Q: What chemical problem does this site on the ASCH domain-containing protein from Bradyrhizobium pose?

A: It is rich in arginines, with a small nonpolar patch and an exposed strand edge, so a binder must handle charge, packing and backbone hydrogen bonds together. All structures and outcomes here are computed estimates, and none has been measured.

Q: The target sequence is: MSDGQVTDAVDAIISIHPGYATAILDGTKTIELRRRIPSLGKGARLWIYATRPTAAVVGVATIADVSRAHPRTIWQKHRAAAGVDYDSFTEYFAGTTQGIAILLAAARRVRPVSLEQLRKVRASFHPPQVLVRLTSAEAEALENLAKP

The starting design, a 92-residue minibinder, is: MDYKKIFEEVPDDIEEQADKILAKKGTFLDGDNIKDEEDAKEVVEFLKEFNKEEQKIIWLFFVNEFEKRGLKGKLKKAFEELLDMMYEVIEE

In silico complex, binder last:
């Protein structure tokens, strides 16, 4: 059964608030926290779209691991790397019995790619509310725009 | 709108239905981190890319997420505004 996919690696754009994006790119935040995430595996490249007011792709990182556990366990294991305080963490996961910790590696800054430029990669590009997958052609185009 | 009442009638598999629709565009959204009206407007503009039937399924999924998350204060208000705006698009 074929799903039409020919590559082992997946590129996606993920939306992250500017302060957290900066922390990832500075190396002080290596864990991204989510309630839900689509099937993305170890080795996937995540292009970091820093939301308003930045409104641009500002970096890229690789998923080193994805951990699913009760939020209490996630805090115990990952609080030092998550870049969030306890109150924000508990508010985010309120009422939730499973959270997701995404371990990010090899984070690096790129030449910022604005929303206008992203529309050259995909004609009706909308900033992802959470995440959007890229085709291999789109990922190549984004890589070229992101080069210094 | 009475989203608690609407939630009672949301299909059990609404998440699966919505994810399948969203996957057609390679995207994933569930109303995570909606903090203000501008965030809501961005979602609504993207919603217009779907047909009316798909829009209704995505909206019901968002109602489901809203009721399950137990949001408070400004976050609750922002999400309610999003749900109202999505409904307006559907009814156009």
């Amino acid at each position: 059964m074929s799903d039409g996919q020919v590559t082992d690696a997946v590129d996606a754009i993920i939306s992250i608030h500017p302060g957290y994006a900066t922390a990832i790119l500075d190396g002080t935040k290596t864990i991204e926290l989510r309630r839900r995430i689509p099937s993305l595996g170890k080795g996937a490249r995540l292009w970091i779209y820093a939301t308003r007011p930045t409104a641009a792709v500002v970096g890229v990182a690789t998923i080193a691991d994805v951990s699913r556990a009760h939020p209490r366990t996630i805090w115990q294991k990952h609080r030092a790397a998550a870049g969030v305080d306890y109150d924000s963490f508990t508010e985010y996961f309120a009422g939730t019995t499973q959270g997701i910790a995404i371990l990010l590696a090899a984070a690096r800054r790129v030449r910022p790619v604005s929303l206008e430029q992203l529309r050259k990669v995909r004609a009706s590009f909308h900033p992802p509310q959470v995440l959007v997958r890229l085709t291999s052609a789109e990922a190549e185009a984004l890589e070229n725009l992101a080069k210094p | 709108m009475d989203y608690k009442k609407i939630f009672e009638e949301v299909p059990d598999d609404i998440e699966e239905q919505a994810d399948k629709i969203l996957a057609k565009k390679g995207t994933f959204l569930d109303g995570d981190n909606i903090k203000d009206e501008e965030d809501a407007k961005e979602v609504v503009e993207f919603l217009k890319e779907f047909n009316k039937e798909e829009q209704k399924i995505i909206w019901l999924f968002f109602v489901n997420e809203f009721e399950k998350r137990g949001l408070k204060g400004k976050l609750k208000k922002a999400f309610e505004e999003l749900l109202d705006m999505m409904y307006e698009v559907i009814e156009e």

Each trial mutates the best binder so far, the reference. Does binding get worse or better with lysine in place of Glu65?

A: Worse, most likely. This helix 4 glutamate only grazes the target's Arg36. Lysine puts a positive charge beside that arginine, probably causing repulsion, and the binder's Asp32 loses hold of the target's Tyr92.

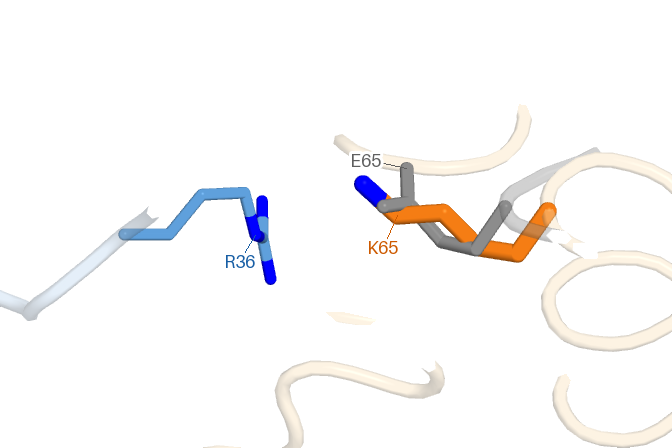
Lysine in place of Glu65 near Arg36, with the old side chain gray, the new one orange and target residues blue. Dashes in these pictures mark polar contacts in a single prediction; only those that persist from model to model count as bonds in the text.

Q: Which way does affinity move with tyrosine in place of Glu45?

A: Downward, by prediction. Glutamate, in helix 3, hardly reaches the target's His126, while tyrosine rests against it. The added contact leaves the decline unexplained.

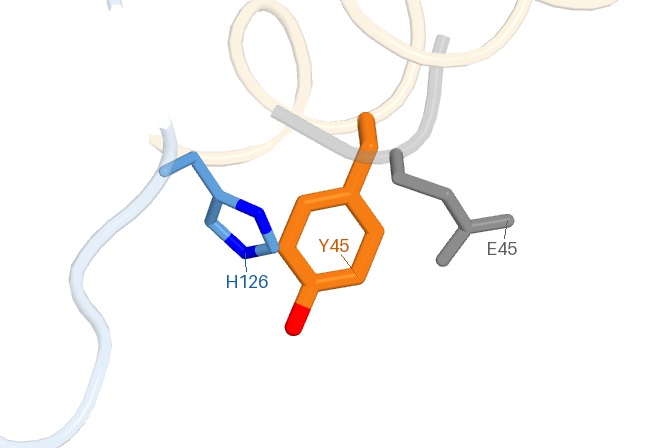
Tyrosine in place of Glu45, with the target's His126.

Q: Does isoleucine in place of Leu29 at least match the reference?

A: Yes, it is predicted to surpass it, and becomes the reference. This loop residue still lies against the target's Gln129 and adds a backbone hydrogen bond to its Arg36. A branch close to the backbone may settle the loop favorably.

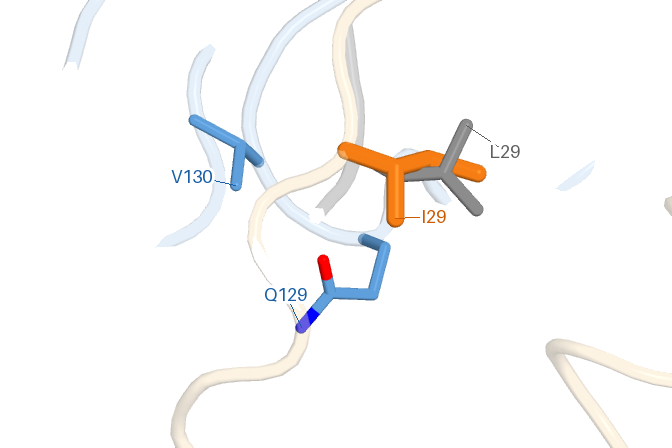
Isoleucine in place of Leu29, with the target's Gln129 and Val130.

Q: Verdict on serine in place of Glu49 plus glutamate in place of Phe61?

A: Highly detrimental, as modelled. In helix 3, the shorter serine gives up glutamate's hydrogen bond and packing with the target's His126. In helix 4, position 61 trades aromatic packing on the target's Arg36 for a salt bridge. Either mutation could be responsible.

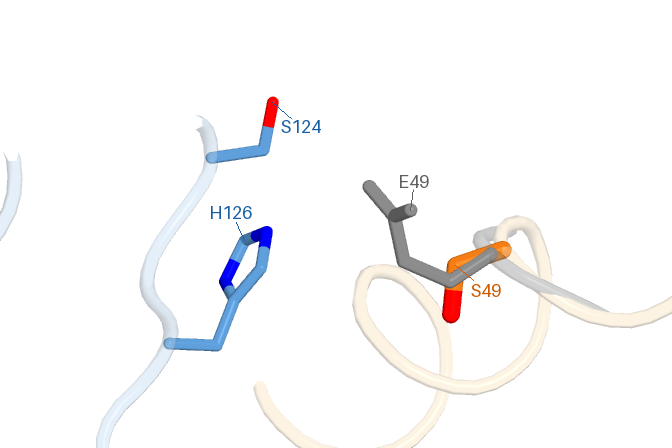
Serine in place of Glu49, with the target's Ser124 and His126.

Q: Is binding better with glycine in place of Glu38, or not?

A: Predicted better, yes, and this is the new reference. The helix 3 glutamate leaned on the target's Arg52 without a salt bridge. Glycine leaves that space nearly empty, and the binder's Glu42 now packs against the arginine, suggesting that room helps.

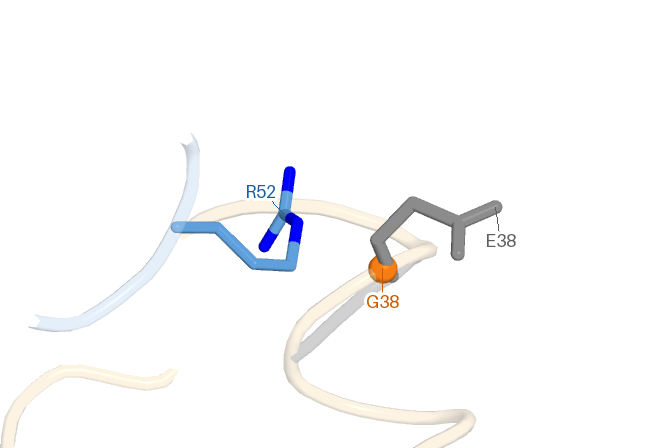
Glycine in place of Glu38, with the target's Arg52.

Q: What is the effect of tyrosine in place of Asp19?

A: Negative, the prediction says. This helix 2 position swaps a salt bridge with the target's Arg36 for contact with its Pro38, and the binder's Phe28 slips off the arginine. Charge pairing seems worth more here than a ring.

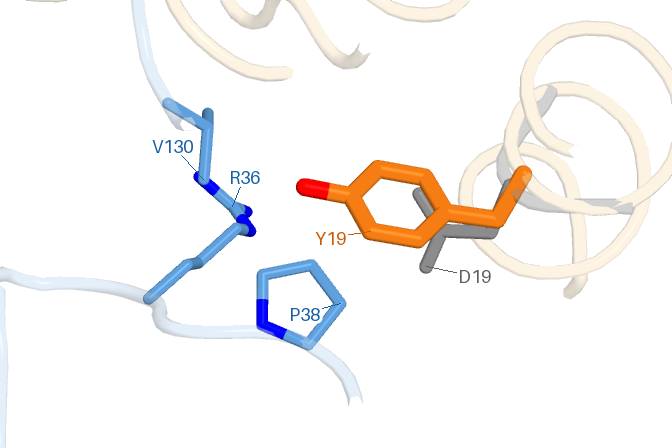
Tyrosine in place of Asp19, with the target's Arg36, Pro38 and Val130.

Q: Is binding worse or better with tryptophan in place of Glu15?

A: Much worse, most likely. Tryptophan, also in helix 2, still touches the target's Arg36 but cannot keep glutamate's salt bridge. The binder's Asp19 loses its bridge too, so the arginine probably misses both acids.

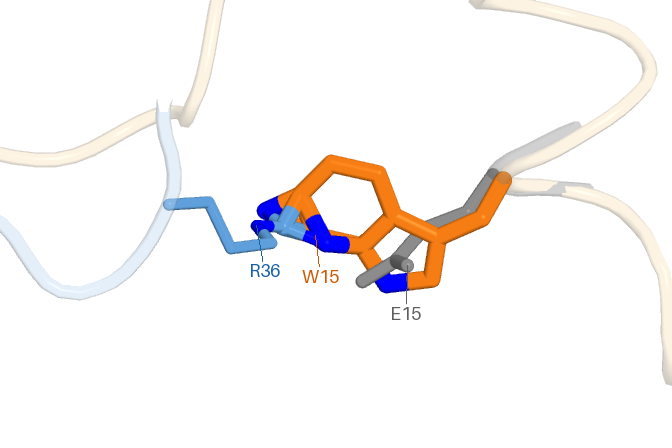
Tryptophan in place of Glu15, with the target's Arg36.

Q: Where does affinity go with leucine in place of Phe28 and valine in place of Glu45?

A: Sharply downward, as computed. In the loop, leucine keeps phenylalanine's contacts with the target's Arg36, Ile37, Pro38 and Val130, and its backbone hydrogen bonds, but may fill the patch less well. Valine adds contact with the target's His126, as tyrosine did. The trial cannot separate the two.

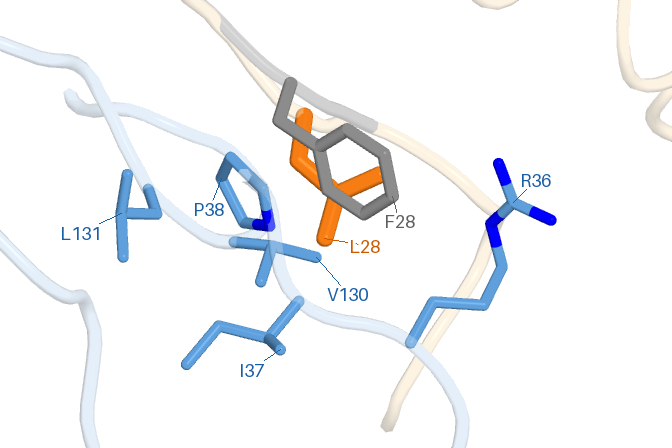
Leucine in place of Phe28, with the target's Arg36, Ile37, Pro38, Val130 and Leu131.

Q: Does lysine in place of Asp39, with aspartate in place of Glu49, equal the reference?

A: No, it is expected to fall far short. Both lie in helix 3. Lysine abandons the salt bridge with the target's Arg52 and hydrogen-bonds to the backbone of its Gln129, while aspartate keeps the contacts with its His126. The charge reversal is the likelier cause, though it is not isolated.

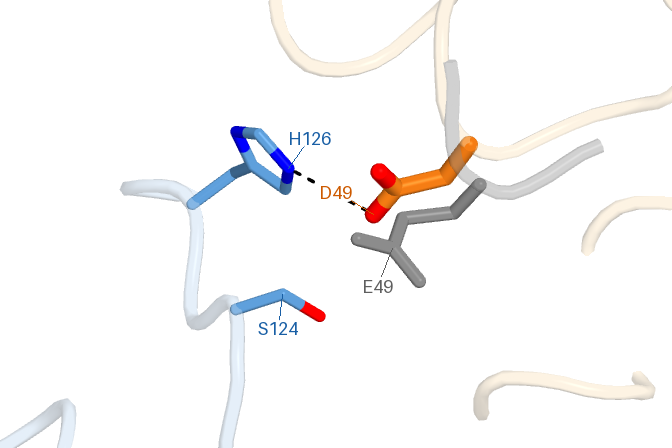
Aspartate in place of Glu49, with the target's Ser124 and His126.

Q: Verdict on glutamate in place of Asp36 plus tyrosine in place of Asp39?

A: Severely detrimental, by prediction. These aspartates, in the loop and helix 3, both formed salt bridges with the target's Arg52. The variant has no reliable placement on the target, so its contacts are unknown. Lengthening one acid and removing the other may disrupt that pairing.

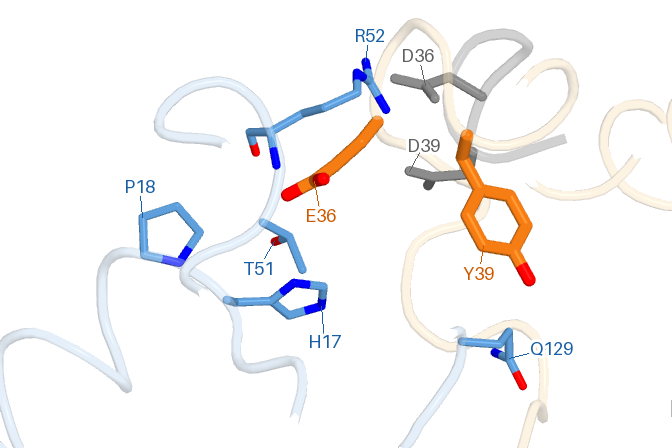
Glutamate in place of Asp36 and tyrosine in place of Asp39, laid onto the earlier design's pose, with the target's His17, Arg52 and Gln129.

Q: Does tyrosine in place of Gly38 improve binding?

A: No, it is predicted to be far worse. The ring presses on the target's Arg52, which glycine scarcely met, and the binder's Glu15 loses its salt bridge to the target's Arg36. Bulk here may push the binder out of position.

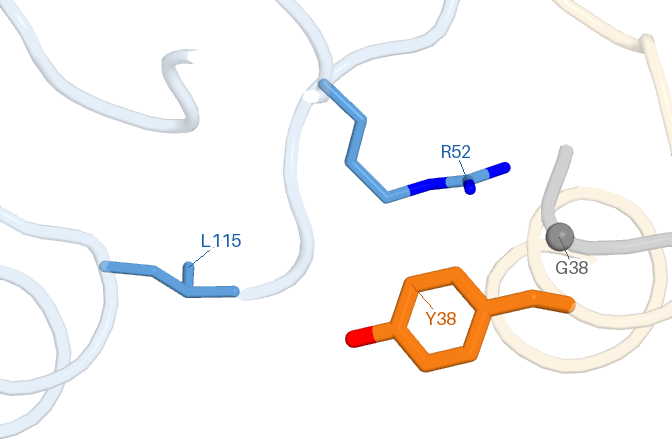
Tyrosine in place of Gly38, with the target's Arg52 and Leu115.

Q: Briefly, what is the effect of asparagine in place of Gly26 with alanine in place of Ile29?

A: Positive, as modelled, and both loop mutations join the reference. Asparagine keeps glycine's backbone hydrogen bond with the target's Arg133 and adds packing against it. Alanine still touches the target's Gln129 but loses the backbone bond to its Arg36, which now forms a salt bridge with the binder's Asp30. Neither mutation can take sole credit.

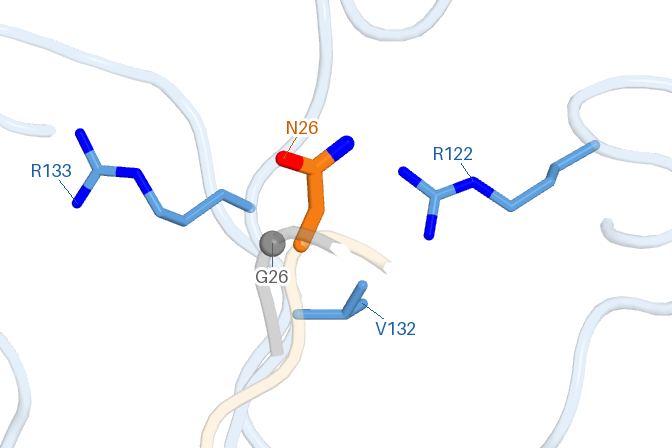
Asparagine in place of Gly26, with the target's Arg122, Val132 and Arg133.

Q: Does binding worsen or improve with alanine in place of Leu71?

A: It most likely worsens greatly. This loop leucine only brushes the target's Arg35, and alanine makes no lasting contact. That small change hardly explains the drop, though the binder's Asp30 also loses its salt bridge. Leucine may support the binder's own fold.

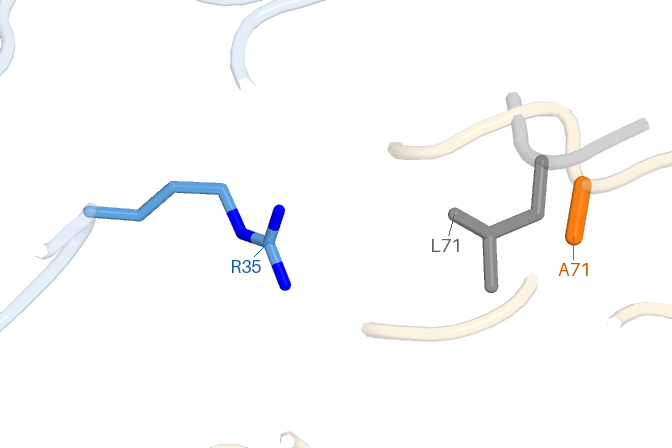
Alanine in place of Leu71, with the target's Arg35.

Q: Which way does affinity move with aspartate in place of Asn33 and glutamate in place of Arg69?

A: Steeply downward, by prediction. In helix 4, glutamate turns a like-charge encounter with the target's Arg35 into a salt bridge. But loop position 33 shifts its backbone hydrogen bond from the target's His17 to its Gln129, and the binder's Phe28 and Ala29 lose some packing. A distorted loop may outweigh the new bridge, though the mutations cannot be judged separately.

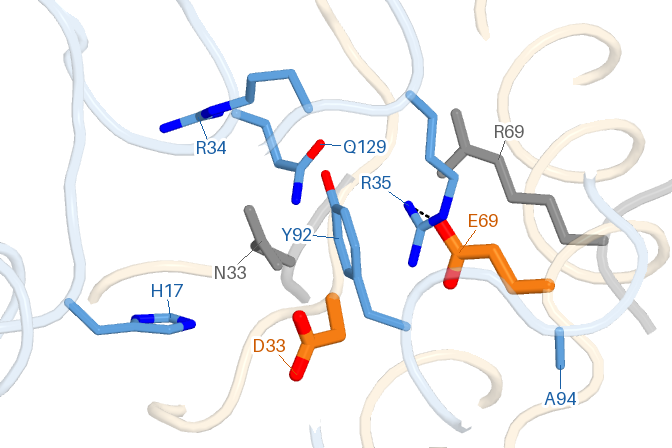
Glutamate in place of Arg69 and aspartate in place of Asn33, with the target's His17, Arg35 and Gln129.

Q: Does proline in place of Gly38 clear the bar set by the reference?

A: No, it is computed to miss by a wide margin. Glycine sat just beside the target's Arg52, whereas with proline no dependable arrangement emerges. Its rigid ring, which lacks a backbone NH, may distort helix 3 or crowd the site.

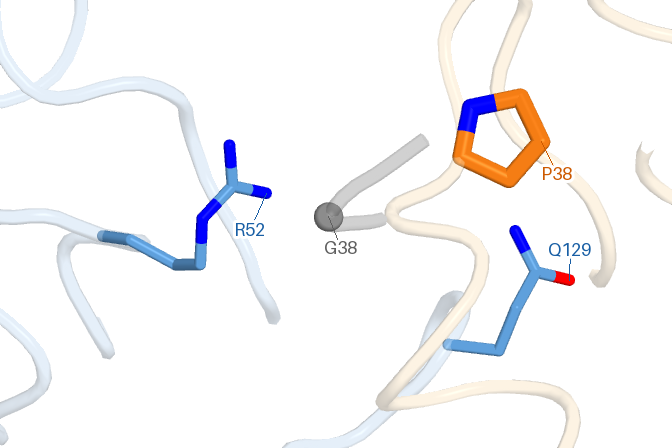
Proline in place of Gly38, laid onto the earlier design's pose, with the target's Arg52 and Gln129.

Q: Verdict on lysine in place of Thr27?

A: Strongly detrimental, as predicted. This loop threonine lightly touches the target's Leu131 and Val132. Lysine packs on that valine but brings its charge near the target's Arg122, and repulsion plausibly dominates.

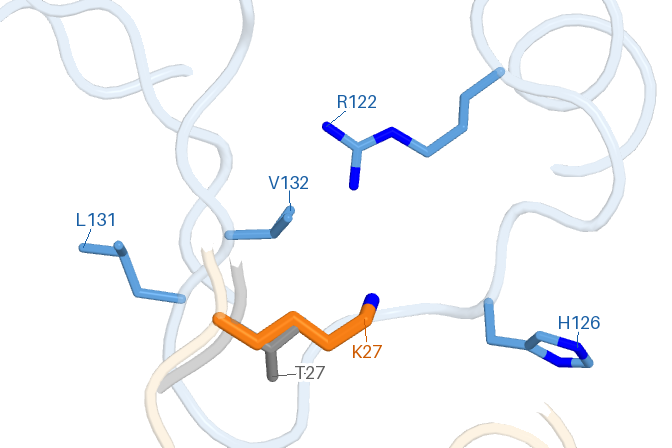
Lysine in place of Thr27, with the target's Arg122, Leu131 and Val132.

Q: Is binding better with tyrosine in place of Asp32, or not?

A: Not better. It is expected to be much worse. This loop aspartate forms a salt bridge with the target's Arg35 and hydrogen bonds with its Tyr92 and Gln129. Tyrosine only packs against the target's Arg34 and Tyr92, apparently a poor substitute for that polar network.

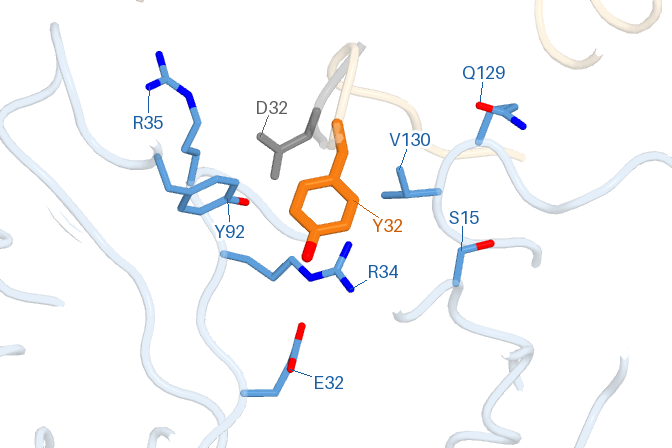
Tyrosine in place of Asp32, with the target's Arg34, Arg35, Tyr92 and Gln129.

Q: Which design is best overall?

A: The one with asparagine in place of Gly26, alanine in place of Leu29 and glycine in place of Glu38. It is predicted to bind far better than the start, with a confidently modelled interface.

Its sequence is: MDYKKIFEEVPDDIEEQADKILAKKNTFADGDNIKDEGDAKEVVEFLKEFNKEEQKIIWLFFVNEFEKRGLKGKLKKAFEELLDMMYEVIEE

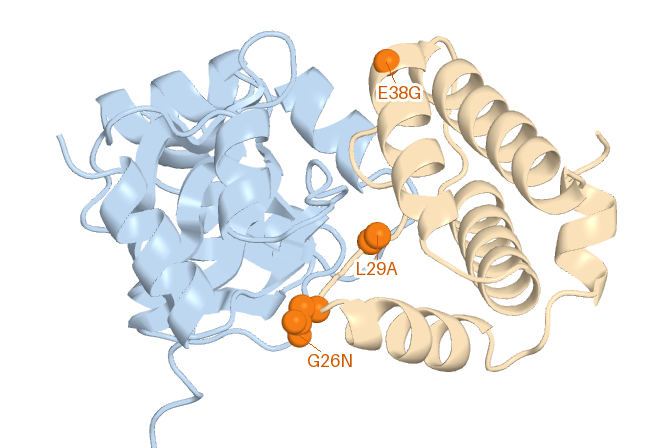
The final complex, with the target pale blue, the binder pale orange and side chains that differ from the start as orange spheres.

Q: What does this target want from a binder?

A: The predictions favor acids facing the target's arginines: Glu15, Asp19 and Asp30 for Arg36, Asp32 for Arg35, and Asp36 and Asp39 for Arg52. They favor a binder loop that hydrogen-bonds to the target's strand edge through the backbones of Asn26 and Phe28, with the phenyl ring on the nonpolar patch and Ala29 against the target's Gln129. The binder's Glu49 and Phe46 hold the target's His126. Support for the side chains at 26, 28, 36, 39 and 49 comes from paired mutations, so it is less certain.

They also favor glycine at binder position 38 and keeping Leu71. They disfavor lysine near the target's arginines, aromatic rings replacing salt-bridging acids, and bulk or proline at 38, even where a mutation adds a contact.